# An antibody Fv against an alphaproteobacterial globin

The starting design was an antibody Fv that sat against the helices and adjoining loops of its target, a globin from Alphaproteobacteria, mainly through its heavy chain.

Target: MSDETITLYEAIGGDATVKALTRRFYELMDTLPEAAHCRAVHPPDLSGSEEKFYDYMTGYLGGPPIYMQKRGHPMLRRRHFVAEIGPLERDEWLLCFRRALDETVAHRKLRELIWPPIEKLAFHMQNKE

Starting design: VH: QVQLQQSGPRLVRPSQTLSLTCAISGDSLFSGQIYWSWIRQSPSRGLEWLGRTYPFFDGIDDYAVSVKSRITVNPDTSRNQFTLQLNSVTPEDTALYYCARTDLAYRPGGYDFDYWGQGTLVTVSS VL: QSALTQPASVSGSPGQSITISCTGTSSDIGGNDYVSWYQQHPDKAPKVLLYEVSKRPSGVSSRFSGSKSGNTASLTISGLQAEDQADYHCSSRANSFTYVFGGGTKLTVL

Modelled complex:
């Protein structure tokens, strides 16, 4: 009978997997024609966005709270309301995340745990239309 | 060592707002994969989940349909606590109110309501 | 107006086995495996007994077991003991973000 508890972060492969996920996510955003509207609302250099998202995803998955340690409380809605995020940007963002998730997290059950809160977050961040 | 300590009034008049606070020790309100809920219990209805807050995704809260029009759950990260506000109460809102935690960070698949507050009996009466 | 249906009461003698049912719909019990059972003694907060249908937290006796078939989850208590006399509640996620409880079952050990 196992009593051991592990985080989602540990279960998907820890730091290596979160790095792969966030790297792939921004590669897709930078290269997919289907993500052009989402790409357009990001800075020309995605490395800053990638670093912030890696830090945030690490905490989201139950890993070290790096985002808060570096940047304080992540008031995401307030910080994102200056950019126009409509249904196109949202859907393209989710497309990139879905593909990156499918490619980097092997276990279907773990992907099913990660996805619904992320999808809900993306809809919540929409501020146009 | 996680503890949830509740506080708030025990008597509220009809049409007023019920407000309760849940203070957290041994854990952080702002943690990935951890959700914070309010649940109430009455002899006639048993346990009833009211709503939750997920401070990690600021502004993403979920509420039971039965109270959605009257309820707000507010996190206060600076005080490591969260509150219940239930507006326009009636005697049917008389119940034993609990706060509770759901910790998904340590087990894939969820471990719903693993810690509970001590309970606060709230009577709604004139 | 419980979303999940439990018998109001059950009883058994020491040493016997009893089963408490919890029936919902395809939207909750039938639609996911996030079904939990809680034991509640008088004047105490509920305590988790089983999660994910049949899993036991550390410290919960193997006398408590759970199963699910279709829209009905079941808690079975074998080898009844006097301290098992308590209220038992089931819950299910209704979707990824919301929860429903049963009306509760009072177990009397005679």
């Amino acid at each position: 009978m196992s009593d051991e508890t592990i985080t989602l972060y540990e279960a998907i492969g820890g730091d290596a997997t979160v790095k792969a996920l966030t790297r792939r996510f921004y590669e897709l955003m930078d290269t997919l024609p289907e993500a052009a509207h989402c790409r357009a609302v990001h800075p020309p250099d995605l490395s800053g966005s990638e670093e912030k998202f890696y830090d945030y995803m690490t905490g989201y998955l139950g890993g070290p709270p790096i985002y808060m340690q570096k940047r304080g409380h992540p008031m995401l809605r307030r910080r994102h309301f200056v950019a126009e995020i409509g249904p196109l940007e949202r859907d393209e963002w989710l497309l990139c995340f879905r593909r990156a998730l499918d490619e980097t997290v092997a276990h279907r059950k773990l992907r099913e745990l990660i996805w619904p809160p992320i999808e809900k977050l993306a809809f919540h961040m929409q501020n146009k239309e | 060592q996680v503890q949830l300590q509740q506080s708030g009034p025990r008597l509220v008049r009809p049409s007023q707002t019920l407000s309760l606070t849940c203070a957290i020790s041994g854990d952080s309100l702002f943690s990935g994969q951890i959700y914070w809920s309010w649940i109430r219990q009455s002899p006639s209805r048993g346990l009833e989940w009211l709503g939750r807050t997920y401070p990690f995704f600021d502004g993403i809260d979920d509420y039971a349909v039965s109270v959605k029009s009257r309820i707000t759950v507010n996190p206060d990260t600076s005080r490591n606590q969260f509150t219940l506000q239930l507006n326009s109460v009636t005697p049917e809102d008389t119940a034993l109110y609990y706060c509770a935690r759901t910790d998904l960070a340590y087990r894939p698949g969820g471990y719903d309501f693993d810690y509970w507050g001590q309970g606060t009996l709230v009577t709604v009466s004139s | 107006q419980s979303a999940l249906t439990q018998p109001a009461s059950v009883s058994g003698s020491p040493g016997q086995s009893i089963t408490i049912s919890c029936t919902g719909t395809s939207s909750d019990i039938g639609g996911n495996d996030y079904v939990s059972w809680y034991q509640q003694h008088p004047d105490k907060a509920p305590k988790v007994l089983l999660y994910e249908v049949s899993k036991r937290p550390s410290g919960v006796s193997s006398r408590f077991s759970g199963s699910k078939s279709g829209n009905t989850a079941s808690l079975t208590i074998s080898g009844l003991q006097a301290e098992d006399q308590a209220d038992y509640h089931c819950s299910s996620r209704a979707n990824s973000f919301t929860y429903v409880f049963g009306g509760g079952t009072k177990l009397t050990v005679l």

All structures and binding outcomes here came from computational prediction, not measurement. Numbering runs sequentially along each chain.

Heavy-chain CDR-H2 lay across a largely hydrophobic patch around target Tyr56, Tyr60 and Leu121, with CDR-H1 alongside and CDR-H3 at the globin's N-terminus. Heavy-chain Asp62 formed a salt bridge with target Lys120, while light-chain CDR-L3 rested near target Pro116.

## Heavy-chain F57L/P108V and light-chain P57R

Heavy-chain Phe57 lay against target Tyr56, Tyr60, Pro117, Ile118 and Leu121. Heavy-chain Pro108 only grazed target Ile6, Leu8 and Leu113, and light-chain Pro57 brushed target Asp3. Predicted binding was stronger, and this mutant became the reference, the design to build on.

The leucine kept target Tyr56, Tyr60 and Leu121, the other new residues stayed peripheral, and heavy-chain Tyr106 gained target Ala11 and Leu110. Leucine may have fitted the patch more comfortably, but this mutant could not separate the swaps.

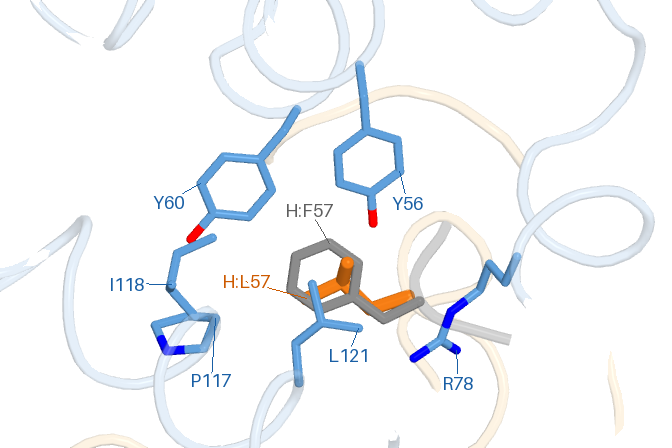
Heavy-chain F57L, with the old side chain gray, the new one orange and target residues, including Tyr56, Tyr60 and Leu121, blue. Each close-up shows one of several predicted models, with close polar atoms joined by dashes; a bond that most other predictions lack is treated as absent in the text.

## Heavy-chain Q33M

In the reference, heavy-chain Gln33 touched target Thr7 and Gly62 and hydrogen-bonded to the Leu8 backbone. Predicted affinity was essentially unchanged, so the swap was not kept.

Methionine settled against target Leu8, Tyr60 and Leu61, with a backbone-to-backbone hydrogen bond to Tyr60, while heavy-chain Tyr106 lost its recent contacts. The gains and losses plausibly cancelled.

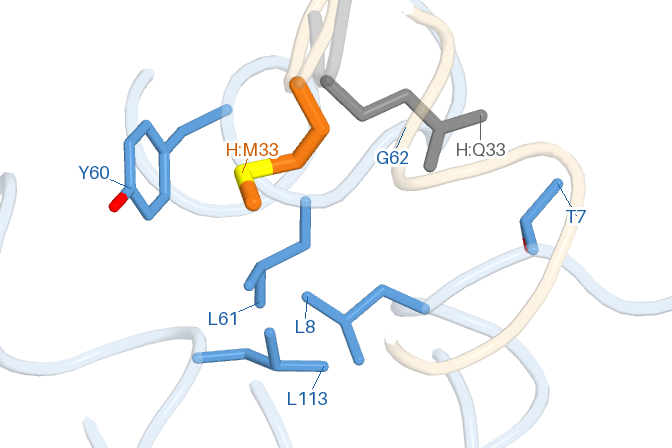
Heavy-chain Q33M beside target Thr7, Leu8, Tyr60 and Leu61.

## Heavy-chain F30Y/Q33M and light-chain S96R/F97H

Heavy-chain Phe30 leaned on target His73, and heavy-chain Gln33 sat as before. Light-chain Ser96 and Phe97 met target Pro116, the phenylalanine also reaching Pro117 and Lys120. The combination was computed to be favorable and became the reference.

The tyrosine lay on target Met68 and Pro74, the methionine repeated its earlier contacts, and both light-chain residues touched target Pro116. Heavy-chain Tyr54 gained target Pro117 and heavy-chain Asp58 hydrogen-bonded to target His124, although heavy-chain Tyr106 again lost target Ala11 and Leu110. Since Q33M alone was neutral, the gain presumably needed at least one of its companions.

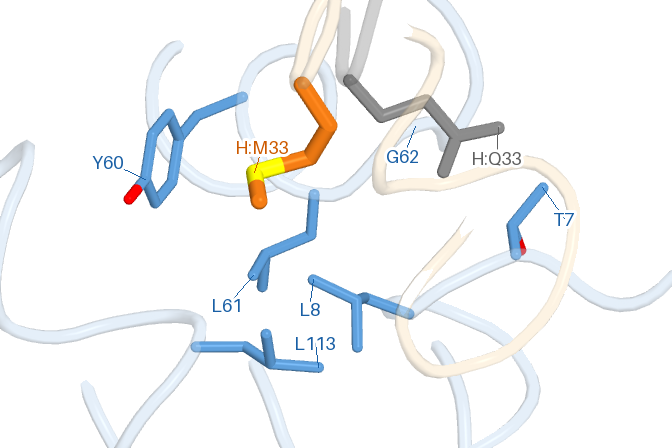
Heavy-chain Q33M among target Leu8, Tyr60, Leu61 and Gly62.

## Heavy-chain D58A

Heavy-chain Asp58 contacted target Leu76, His124 and Met125, hydrogen-bonding to the histidine. With alanine, predicted binding was weaker, and the aspartate stayed.

Alanine made only a backbone hydrogen bond to target His124, and heavy-chain Ile60 lost target Leu121. A methyl group apparently could not replace the carboxylate's reach and polarity.

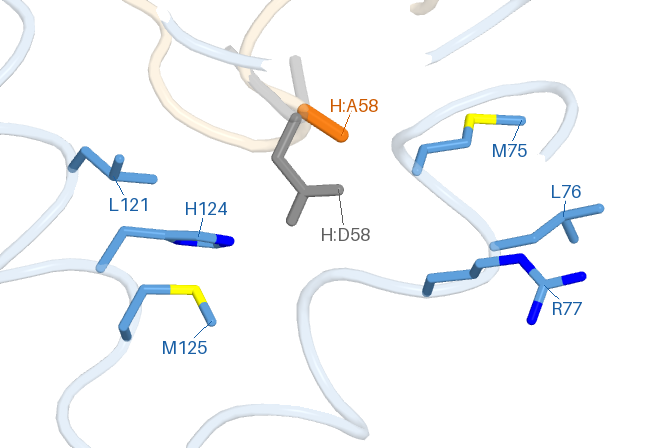
Heavy-chain D58A near target Leu76, His124 and Met125.

## Heavy-chain M33I

Heavy-chain Met33 nestled among target Leu8, Tyr60 and Leu61. Isoleucine gave far lower predicted affinity and was dropped.

No reliable binding arrangement emerged, so there were no contacts to read. Glutamine and methionine are both flexible and unbranched near the backbone, which suggested that isoleucine's β-branch fitted poorly.

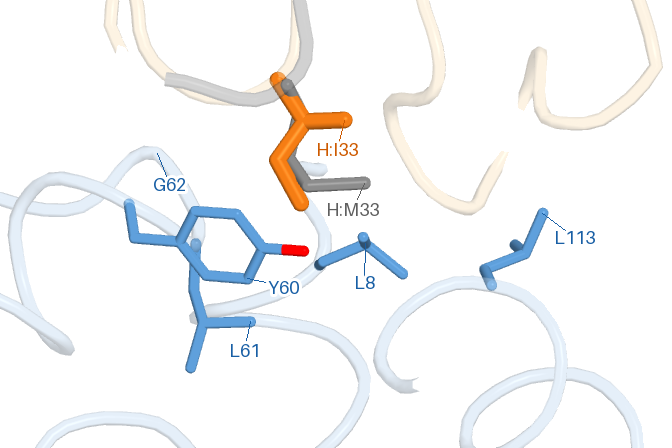
Heavy-chain M33I with target Leu8, Tyr60 and Leu61.

## Heavy-chain L57V

Heavy-chain Leu57 now touched target Tyr56, Tyr60, Pro117 and Leu121. Shortening it was computed to be unfavorable, and the reference stood.

Valine reached only target Tyr60 and Leu121, and neighboring heavy-chain Asp58 traded its side-chain hold on target His124 and Met125 for a backbone hydrogen bond to His124. Valine probably underfilled the patch.

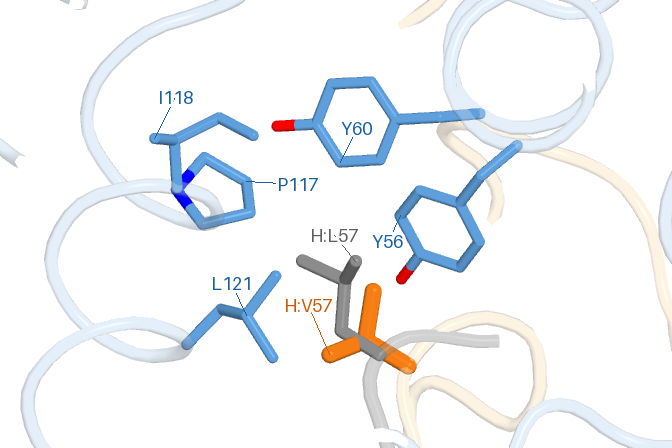
Heavy-chain L57V against target Tyr56, Tyr60, Pro117 and Leu121.

## Heavy-chain L104E and light-chain Y34A/R96L/H97L

Heavy-chain Leu104 had no persistent contact, light-chain Tyr34 skimmed target Lys109 and Leu113, and light-chain Arg96 and His97 met target Pro116. Predicted binding was much weaker, and the mutant was discarded.

The Fv could not be placed with confidence. A new charge in CDR-H3 or a reshaped light-chain surface might have been responsible, but no swap could be singled out.

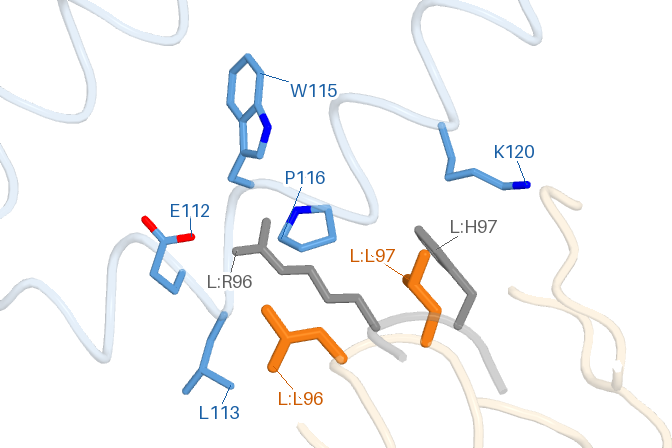
Light-chain R96L/H97L near target Glu112, Pro116 and Lys120.

## Heavy-chain G32W/L104V and light-chain S58Y

Heavy-chain Gly32 lightly touched target Gly59 and Tyr60, while heavy-chain Leu104 and light-chain Ser58 made no lasting contact. These swaps were computed to be strongly unfavorable, and none was kept.

Again the complex was too uncertain to interpret. Tryptophan in place of glycine could have crowded the interface or strained CDR-H1, though the other swaps remained suspects.

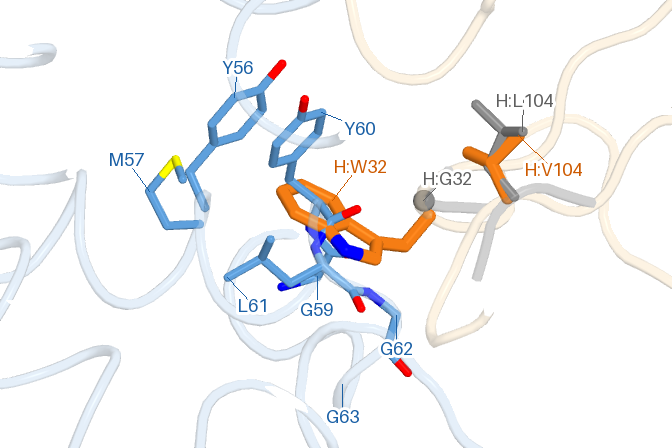
Heavy-chain G32W/L104V, laid onto the reference's pose, near target Gly59, Tyr60 and Leu61.

## Heavy-chain F56Y

Heavy-chain Phe56 covered target Tyr56, Gly59 and Tyr60, its backbone hydrogen-bonding to target Tyr56. Predicted affinity was higher with tyrosine, making this the new reference.

Those contacts survived, and the added hydroxyl hydrogen-bonded to the backbone of target Tyr56 and Tyr60 while the side chain reached Met68 and Pro74. Heavy-chain Asp58 gained a backbone hydrogen bond to target His124 but lost Met125. The hydroxyl likely gave a polar anchor to an already well-seated ring.

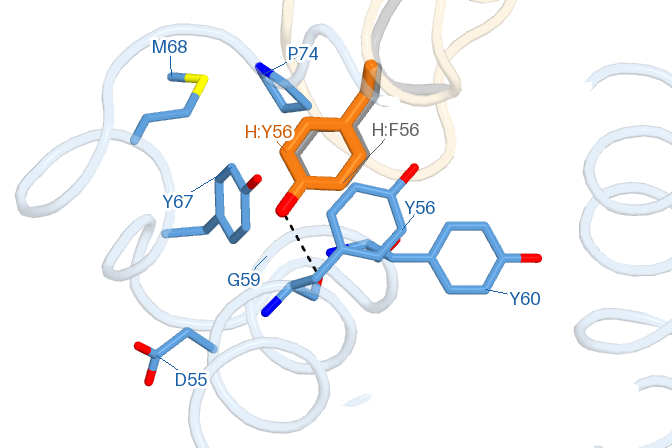
Heavy-chain F56Y among target Tyr56, Tyr60, Met68 and Pro74.

## Heavy-chain D61E

Heavy-chain Asp61 hydrogen-bonded through its backbone to target Lys120. Predicted binding stayed about level, so aspartate was retained.

Glutamate kept that bond, as one might expect of a main-chain interaction. A salt bridge appeared between light-chain Arg96 and target Glu112, without evident benefit.

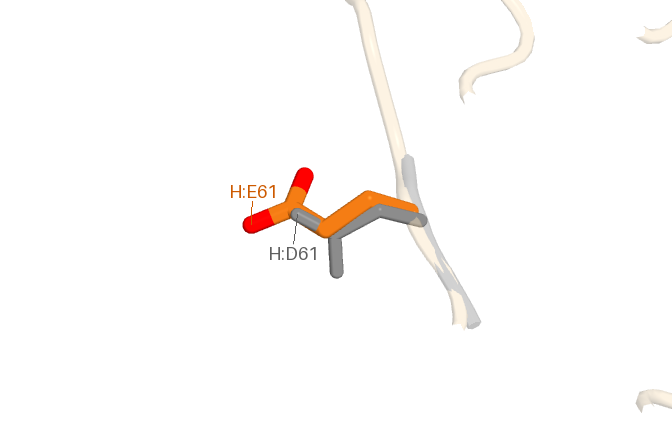
Heavy-chain D61E, with no target residue close enough to be drawn.

## Heavy-chain M33R/Y54D/Y106T/V108P

Heavy-chain Met33 sat among target Leu8, Tyr60 and Leu61, and heavy-chain Tyr54 spanned target Tyr60 and Pro117. Heavy-chain Tyr106 and Val108 merely grazed target Ile6. Predicted affinity was far lower, leaving the reference unchanged.

Arginine kept methionine's neighbors but not its backbone hydrogen bond, and aspartate scarcely reached target Tyr60. Threonine bonded backbone-to-backbone with target Ile6, and proline lay along Ile6, Thr7 and Leu8. These N-terminal gains probably could not offset losing a ring and putting charges against hydrophobic surface.

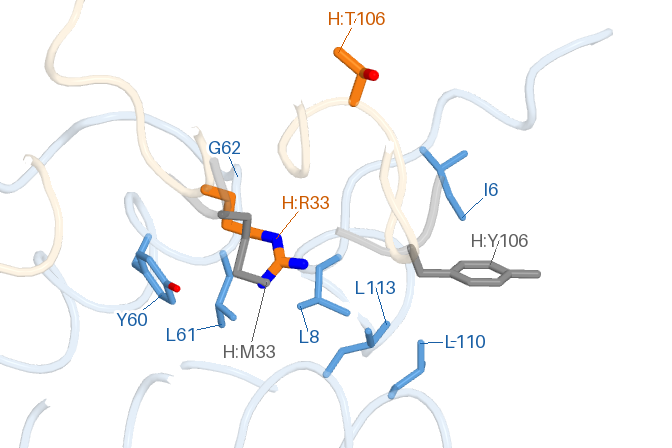
Heavy-chain M33R/Y106T near target Ile6, Leu8, Tyr60 and Leu61.

## Heavy-chain L57F

This swap restored the starting residue where heavy-chain Leu57 met target Tyr56, Tyr60, Pro117 and Leu121. Predicted binding was much weaker, and leucine stayed.

Phenylalanine kept all those contacts and added target Ile118. However, heavy-chain Tyr56 lost target Met68 and Pro74, and heavy-chain Asp58 lost its backbone bond to target His124. The larger ring seemingly unseated its neighbors, so touching more did not mean fitting better.

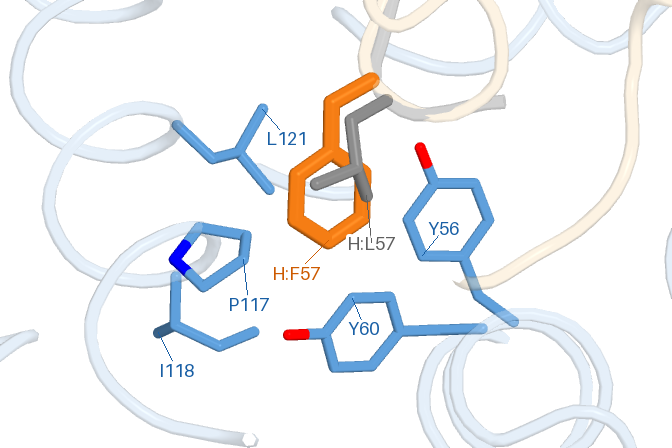
Heavy-chain L57F against target Tyr56, Tyr60, Ile118 and Leu121.

## Heavy-chain Y35F and light-chain Y34F/R96N

Heavy-chain Tyr35 brushed target Pro117, light-chain Tyr34 rested on target Lys109 and Leu113, and light-chain Arg96 on target Pro116. The mutant was computed to be unfavorable and was set aside.

Light-chain Phe34 held only target Leu113, and the other new residues made no consistent contact. Thinner packing along this edge may explain the decline.

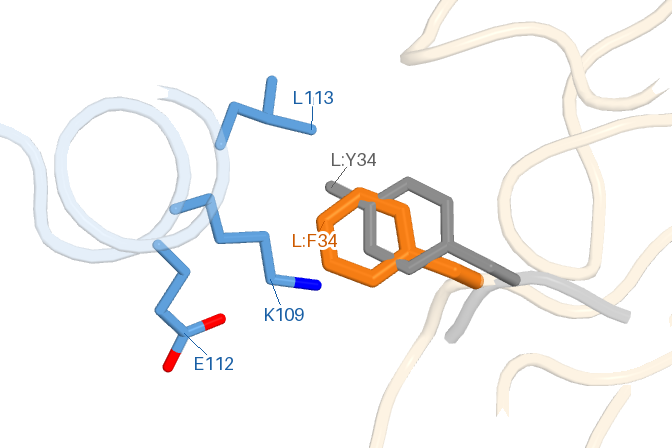
Light-chain Y34F beside target Lys109, Glu112 and Leu113.

## Heavy-chain Y56F/Y106R/G110A

Heavy-chain Tyr56 bonded to the target backbone and reached target Met68 and Pro74. Heavy-chain Tyr106 skimmed target Ile6, and heavy-chain Gly110 had no regular partner. Predicted affinity was much lower, and the reference held.

Phenylalanine gave up the hydroxyl's bonds and that extra reach, arginine made only glancing contacts, and alanine none that lasted. Heavy-chain Met33 and Ile60 lost target Leu61 and Leu121, respectively. Given the F56Y result, the missing hydroxyl likely contributed, though the CDR-H3 swaps may have too.

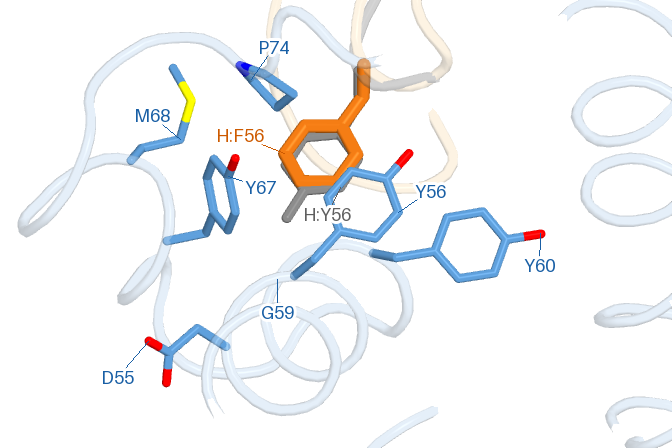
Heavy-chain Y56F with target Tyr56, Tyr60, Met68 and Pro74.

## Heavy-chain Y56K/D58M/R107H and light-chain Y34I

Heavy-chain Tyr56 sat as before, while heavy-chain Asp58 hydrogen-bonded to target His124 and the backbone of Leu76 and Arg77. Heavy-chain Arg107 grazed target Thr5 and Ile6, and light-chain Tyr34 lay on target Lys109 and Leu113. Predicted binding was far weaker, and the swaps were not adopted.

No dependable complex was obtained. Removing both hydrogen-bonding CDR-H2 side chains together was a plausible, unproven cause.

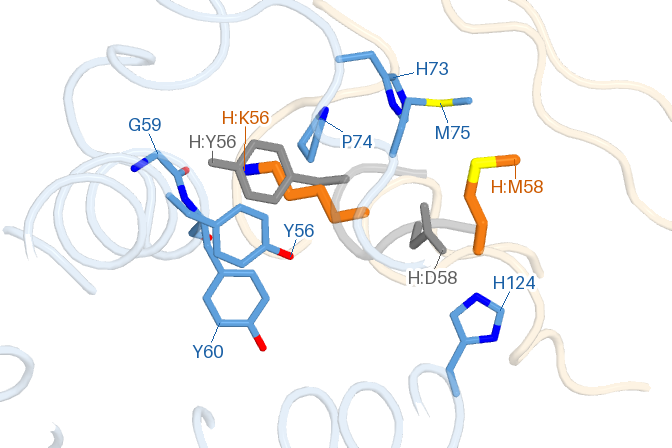
Heavy-chain Y56K/D58M near target Tyr56, Tyr60, Pro74 and His124.

## The resulting design and what the globin favors

The best design was the F56Y mutant, with far stronger predicted binding than the start and an interface modelled with moderate confidence. It carried heavy-chain F30Y/Q33M/F56Y/F57L/P108V and light-chain P57R/S96R/F97H.

Final design: VH: QVQLQQSGPRLVRPSQTLSLTCAISGDSLYSGMIYWSWIRQSPSRGLEWLGRTYPYLDGIDDYAVSVKSRITVNPDTSRNQFTLQLNSVTPEDTALYYCARTDLAYRVGGYDFDYWGQGTLVTVSS VL: QSALTQPASVSGSPGQSITISCTGTSSDIGGNDYVSWYQQHPDKAPKVLLYEVSKRRSGVSSRFSGSKSGNTASLTISGLQAEDQADYHCSSRANRHTYVFGGGTKLTVL

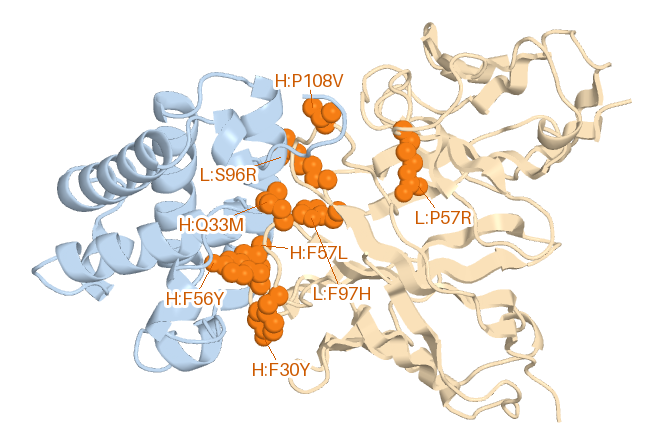
The whole final complex, target pale blue and binder pale orange, with side chains that differ from the start as orange spheres.

The predictions favored an interface carried by heavy-chain CDR-H2. Position 56 did best with tyrosine, which combined ring packing with hydrogen bonds to the target backbone. Position 57 needed a mid-sized hydrophobe, leucine beating both valine and phenylalanine. At 58, aspartate facing target His124 outdid alanine.

Heavy-chain position 33 accepted flexible methionine or glutamine, and 61 took either acid. Support for tyrosine at heavy-chain 30 and 54, and for light-chain Tyr34, Arg96 and His97, came only from combined swaps.

The predictions argued against isoleucine at heavy-chain 33, resizing heavy-chain Leu57, stripping the polar groups on either side of it and, more tentatively, placing charges against the hydrophobic surface around target Tyr60.